# Reshaping a minibinder against an M67 family metallopeptidase

The surface that the binder covered on its target, an M67 family metallopeptidase from the FCB group, combined a largely hydrophobic helix, loops bearing exposed aromatic side chains, and scattered charges. The 70-residue minibinder lay across it with two helices joined by a loop.

Target sequence: MIDTGDRKTIRNPQKHDTDAKTSGYESDISMIVRISRTLQDAITGHAMAEYPYECCGYITGTDNSATWTAHRSRNIQNELHADDPVRYPRDARTAYVFDPESMERLLGGVFDDPNTRVVGLYHSHPDHPAYFSEKDSEEALTGWFDPEPFYFVVSVEAKDVRDIRAFRWLKEKDRFEMLKVEIVG

Starting binder: MRTKEEIRKEFDAYVKEGVEIYKAQIGDKTENPEDPAGIEERAQMKILNAERKVTKEELKALRAEYAALQ

Predicted starting complex, target first:
Amino acid sequence: MIDTGDRKTIRNPQKHDTDAKTSGYESDISMIVRISRTLQDAITGHAMAEYPYECCGYITGTDNSATWTAHRSRNIQNELHADDPVRYPRDARTAYVFDPESMERLLGGVFDDPNTRVVGLYHSHPDHPAYFSEKDSEEALTGWFDPEPFYFVVSVEAKDVRDIRAFRWLKEKDRFEMLKVEIVG
Amino acid sequence: MRTKEEIRKEFDAYVKEGVEIYKAQIGDKTENPEDPAGIEERAQMKILNAERKVTKEELKALRAEYAALQ
């Protein structure tokens, strides 16, 4: 999960509190990212289509989230695992790697389009919660994009989407923070 | 003073460098001296971020310079 002073904390259990307390991360209204139903359907459709393997991809758009569009990447983790299982001990059920052509498109972004940028990346967790692991944090391209992108994680179980969460690097706290995802439209 | 074209060429060079580092990372079976069996999983972006010539501050500045021009 995001290491933030405990948040992780919290989750809980027979708790009275809904998401609690955690506390040191300071919940506030600016920790919400709003996405269109069209984008939600695109990301969740990709996650369900690839189940039981992780899907991955990126998102482009303007400052208006209604314009945000998902772009699928091929997850080459299974090929890497099959070729060298010592170096790549996980298969695509628990890991993802963008194919190089998708990585080129991602790193190139939409640099010369003044209104459109890479606004996010996404991947799925088949049969696991939508947490942001230490591996996910190490794979983030902090500083490559401006503003820093959102990282969406989709939890999918038996081809049923269970949850979607978003994460973003906060420079002032030197860590990733979770954001609530709200659907607009 | 640089043109948008000159700034874009510099950015494209950084992207090409990043893709080559990425390809070498995922296609290379180079041993890690501290983990010769490769048990520790390597993040696909970690080596890219560590080995690219451009810093994140330079990328941010380059984008800002480009965006300021019309």

Every structure and binding outcome here came from prediction, and none from measurement. Each candidate was made from the running best, initially the starting binder, and compared with it. All changes were to the binder, and the contact partners named for them belong to the target.

## 1. V19N/Y66E

In the binder's first helix, V19 rested against target E104, while Y66 in the second helix lay on F111 and D112. Predicted affinity fell sharply, and no reliable binding pose emerged. Glutamate may have lost the aromatic packing and brought negative charge near D112, but the two changes could not be separated.

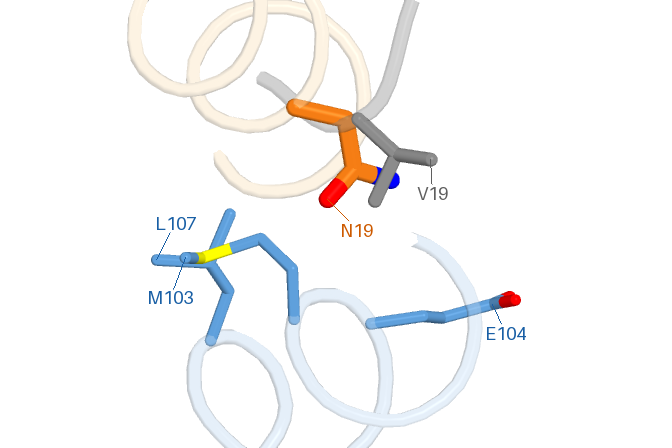
V19N overlaid on the earlier pose near target M103, E104 and L107, with the old side chain gray, the new one orange and target residues blue. Here and below, any dashes link polar atoms that lie close in one sampled model; the text counts only contacts that most of the models share.

## 2. V15K

V15, in the first helix, sat against target L107 and G108. This change was predicted to be very harmful. The model could no longer place the binder with confidence, probably because a long, charged lysine fitted poorly where a compact hydrophobic side chain had met the target helix.

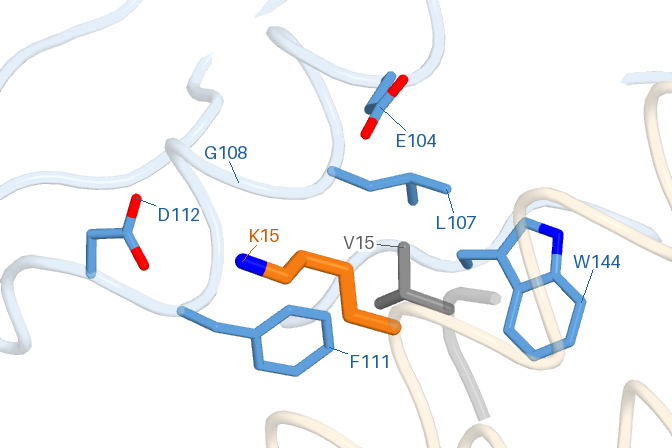
V15K beside target E104, L107 and G108.

## 3. A37V/K60R

Loop residue A37 grazed target V86, and K60 in the second helix contacted D146. Predicted affinity fell. V37 only brushed R90, while R60 lay against G143 and formed a salt bridge with E148. Binder K46 gained contact with E139, but binder Y66 lost D112. These exchanges did not clearly explain the decline.

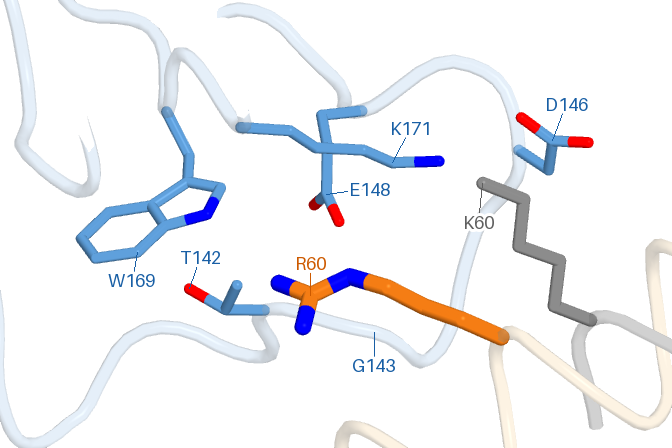
K60R with target G143, D146 and E148.

## 4. I7R/Y66F

Near the start of the first helix, I7 made slight contact with target F111, and Y66 covered F111 and D112. The pair was predicted to be severely harmful, leaving no dependable pose. Phenylalanine kept the ring but lacked the hydroxyl, and arginine added charge near an aromatic patch. Either could have mattered.

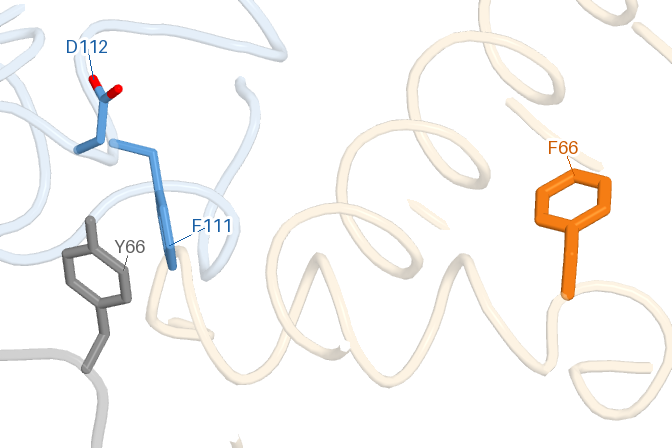
Y66F overlaid on the earlier pose beside target F111 and D112.

## 5. R8I/Q25K/L59M

In the first helix, R8 lay on target F111 and paired with D112, and the backbone of Q25 hydrogen-bonded to R87. L59, in the second, touched W144. Predicted affinity dropped steeply, and the binder's placement became uncertain. Isoleucine could not keep the salt bridge, and lysine may have repelled R87, though no single cause was isolated.

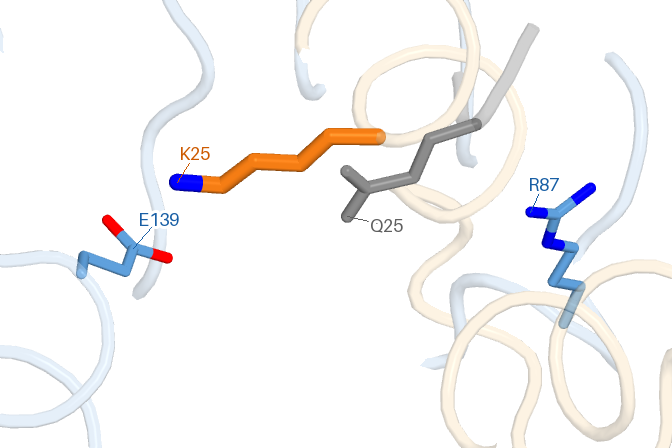
Q25K overlaid on the earlier pose near target R87 and E139.

## 6. G27A/R52F/R63K

G27, late in the first helix, had no consistent partner. In the second helix, R52 lay against target W144, while R63 contacted F111 and hydrogen-bonded to the W144 backbone. Together the changes were predicted to be helpful, and this candidate became the running best.

The pose shifted. The A27 backbone bonded to R87, F52 packed against both L107 and W144, and K63 kept F111 while bonding to the T116 backbone. Binder K29 also gained contacts with R87 and Y88. A phenyl ring plausibly suited the hydrophobic patch, and alanine favors helices more than glycine, but the credit belonged to the trio.

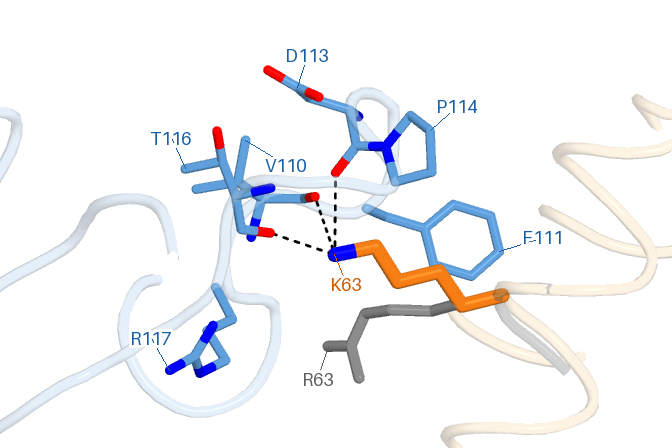
R63K near target F111 and T116, with the old binder overlaid on the new pose.

## 7. K29G/Q44K

Loop residue K29 lay against target Y88 and bonded to R87 through its backbone, whereas Q44 in the second helix had no regular partner. A large fall in predicted affinity followed, with no trustworthy pose. Glycine may have loosened the loop and given up its packing, although the added lysine could also have contributed.

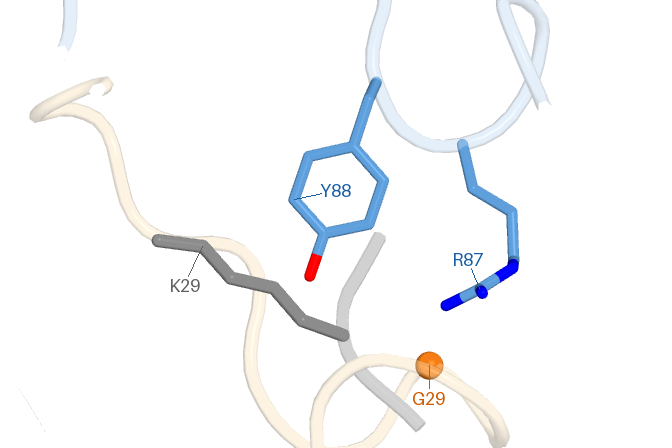
K29G overlaid on the earlier pose beside target R87 and Y88.

## 8. F52D

The ring of F52, in the second helix, contacted target L107 and W144. Aspartate was predicted to be highly harmful, and the complex could not be modelled convincingly. A short carboxylate probably could neither cover this hydrophobic surface nor stay hydrated against it. The original arginine, though also charged, had offered a long aliphatic stem.

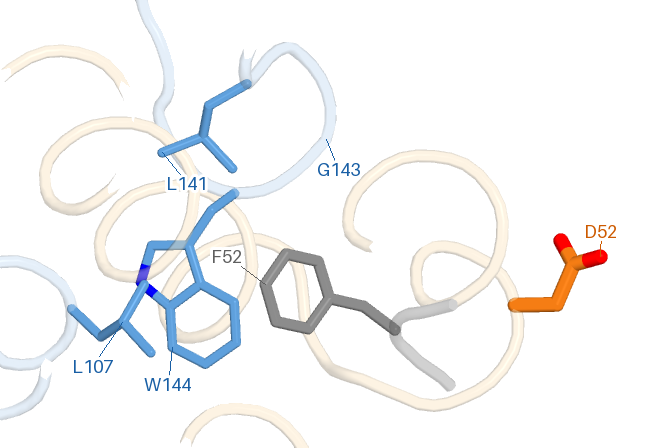
F52D overlaid on the earlier pose near target L107 and W144.

## 9. E40P

E40, early in the second helix, made no lasting contact with the target. Predicted affinity declined. P40 found no partner either, but the pose moved and binder E31 lost its salt bridge to R90. Proline restricts the backbone and lacks an amide hydrogen, so it may have disturbed the neighboring loop.

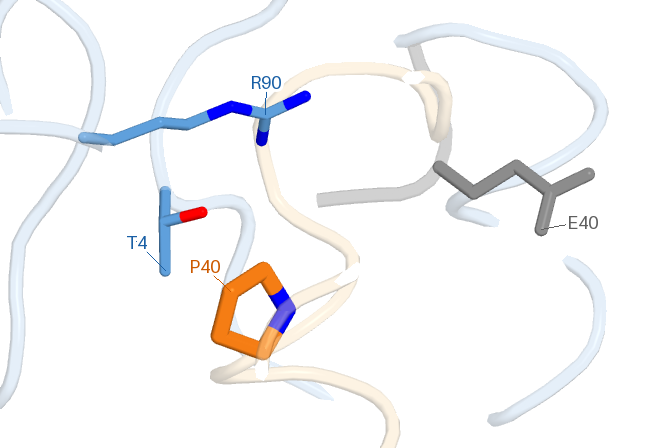
E40P near target T4 and R90, with the old binder overlaid on the new pose.

## 10. D28N

At the end of the first helix, D28 only skimmed target R87. Predicted affinity rose, and the change was carried into the running best. N28 still just brushed R87, while binder E31 lost a backbone bond to R87 and binder K60 lost a salt bridge to D146. The contacts did not explain the gain.

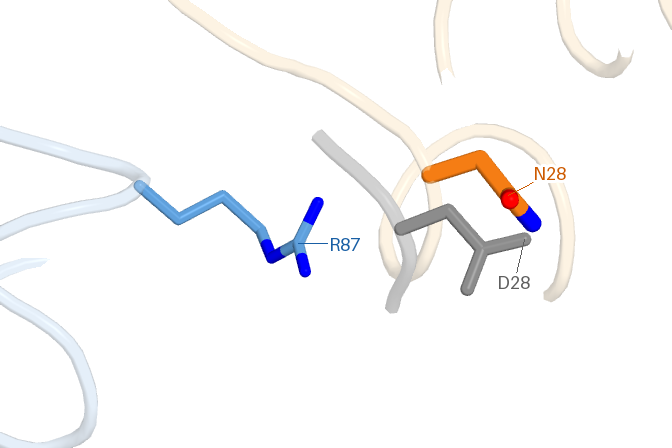
D28N beside target R87.

## 11. F11I/L59K

F11, in the first helix, covered target G108 and F111, and L59 in the second now rested on L107. The combination was predicted to be strongly harmful. I11 kept F111 but lost G108, K59 touched F111 and bonded to the L107 backbone, and binder R8 lost its packing on F111. The new hydrogen bond and a restored bridge from binder K60 to D146 apparently could not offset weaker hydrophobic packing.

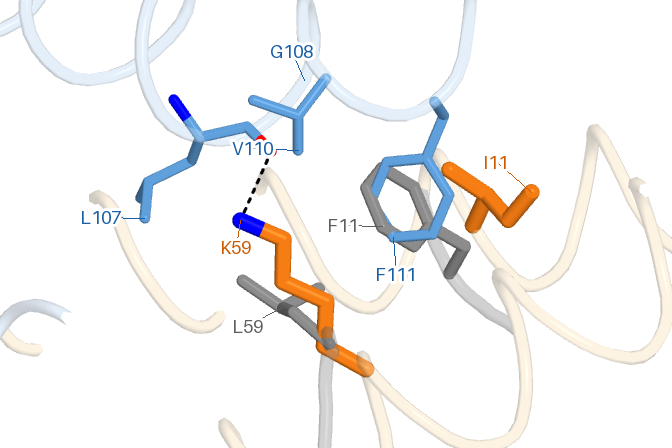
L59K and F11I with target L107, G108 and F111.

## 12. E31K/L59S

In the loop, E31 touched target P89 and formed salt bridges with R90 and K135. L59 lay against L107. Predicted affinity went down. K31 contacted V86 instead, and S59 had no stable partner. Reversing a charge beside two basic residues and shortening a hydrophobic side chain were both plausible costs, despite some polar contacts gained elsewhere.

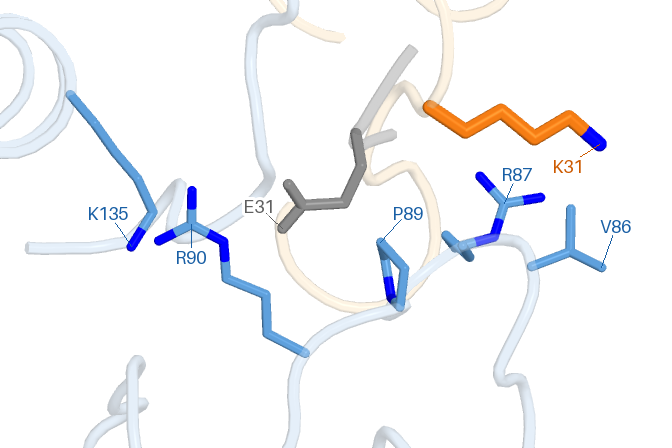
E31K among target V86, P89, R90 and K135.

## 13. V19N/E31M

V19 contacted target E104, and E31 touched P89 while pairing with R90 and K135. This candidate was predicted to be harmful. N19 kept E104 and M31 kept P89, but both salt bridges vanished, and binder K29 lost Y88. Missing negative charge was a likely cause, consistent with candidate 12, although neither tested position 31 alone.

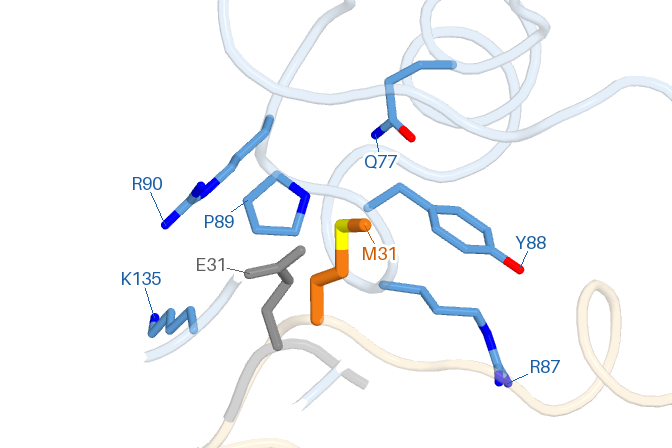
E31M with target P89, R90 and K135.

## 14. I7V/K29Y/Q44M

I7 and Q44, one in each helix, lacked steady partners. K29 bonded to target R87 through its backbone, touched Y88, paired with E139 and sat near the like charge of K135. Predicted affinity fell a long way.

V7 grazed F111, Y29 retained R87 and Y88, and M44 reached F98. The pose shifted, separating binder F52 from L107 and breaking the salt bridges from binder E31 to K135 and binder E41 to R87. The new contact at position 44 may have pulled the binder out of register, but that remained an inference.

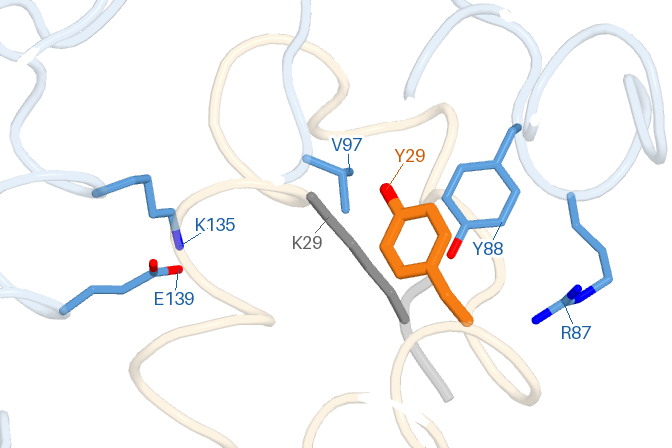
K29Y near target R87, Y88, K135 and E139.

## 15. V19S/K60R/L62I

V19 lay against target E104. In the second helix, K60 bonded to the D146 backbone and L62 brushed F111. The set was predicted to be harmless, with affinity about level, and was not kept. S19 still touched E104 and added a hydrogen bond, R60 formed a salt bridge with D146, and I62 had no regular contact. These positions seemed to allow some latitude, unless gains and losses cancelled.

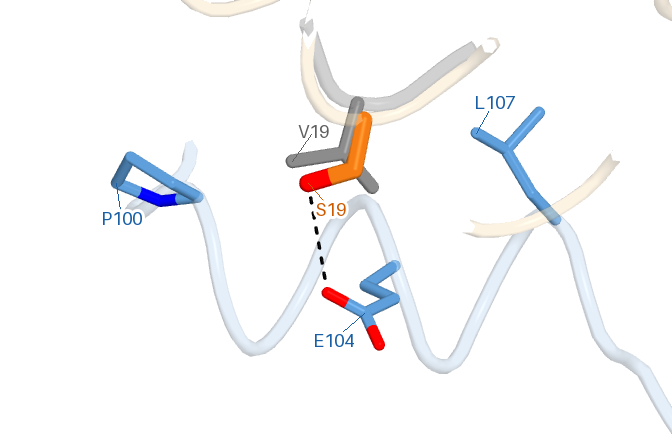
V19S with target P100, E104 and L107.

## 16. K29Y/K56Y

K29 contacted target R87 and Y88, with E139 and K135 as charged neighbors. K56, in the second helix, lay across L107, G143 and W144. Predicted affinity rose, making this the running best.

Y29 kept its backbone bond to R87 and packed against I2, T4, R87 and Y88, while Y56 covered L107 and W144. Broader aromatic packing probably outweighed the lost salt bridges to E139 and from binder E31 to K135. Since K29Y also appeared in candidate 14, its value may have depended on the accompanying changes.

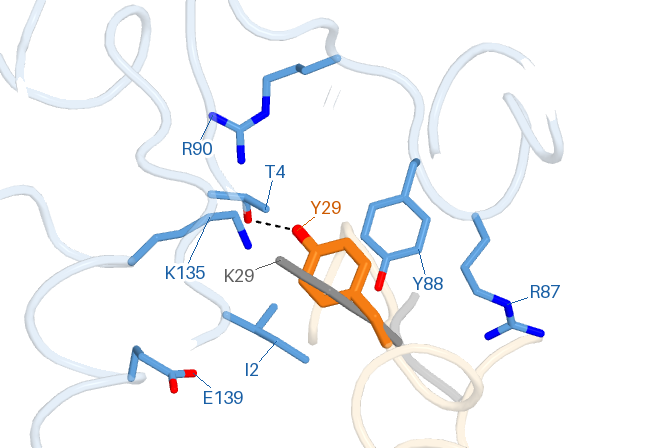
K29Y with target I2, T4, R87 and Y88.

## 17. F11L/N49S

F11 spanned target G108 and F111, and N49 in the second helix rested on T142. The pair was predicted to be very harmful. L11 retained only F111, and S49 merely grazed W144. Binder I26 also lost its packing on Y88, and binder K60 its bond to the D146 backbone. As in candidate 11, an aliphatic residue at position 11 lost G108, suggesting that the flat ring mattered, though N49S could have shared the blame.

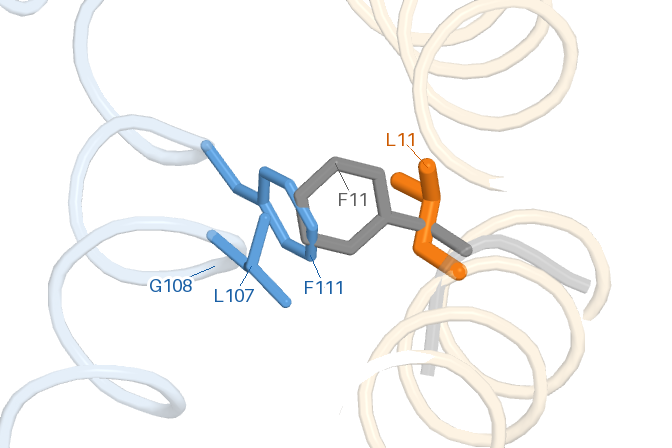
F11L beside target L107, G108 and F111.

## What the predictions favored

Candidate 16 was the best overall, carrying G27A/D28N/K29Y/R52F/K56Y/R63K. Its predicted affinity was far above that of the starting binder, and its interface was modelled with confidence.

Final binder: MRTKEEIRKEFDAYVKEGVEIYKAQIANYTENPEDPAGIEERAQMKILNAEFKVTYEELKALKAEYAALQ

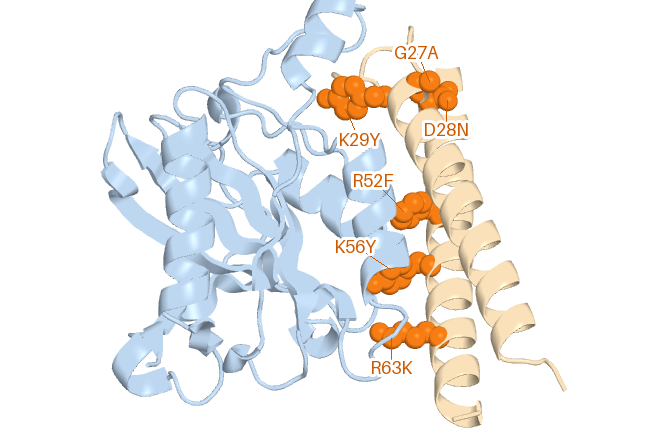
The final complex, with the target pale blue, the binder pale orange and side chains that differ from the start as orange spheres.

The predictions favored hydrophobic cover over target L107, G108, F111 and W144. The binder supplied it with compact V15, aliphatic L59 and aromatic F11, F52, Y56 and Y66. Binder Y22, never varied, added packing on target F98, P100 and M103. Along target R87 and Y88, the favored arrangement combined backbone hydrogen bonds from binder I26, A27 and Y29 with the tyrosine's broad packing, and position 28 preferred asparagine to aspartate.

Around this core, the favored design matched charges: binder R8 with target D112, E31 with R90, E41 with R87 and K60 with D146. Binder K63 bonded to the backbone of target V110, D113 and T116.

The clearest things to avoid, according to the predictions, were lysine at binder position 15, aspartate at 52 and proline at 40. Combined changes argued more tentatively against removing the ring at 11, the negative charge at 31 or the side chain at 29, and against putting a polar residue at 59.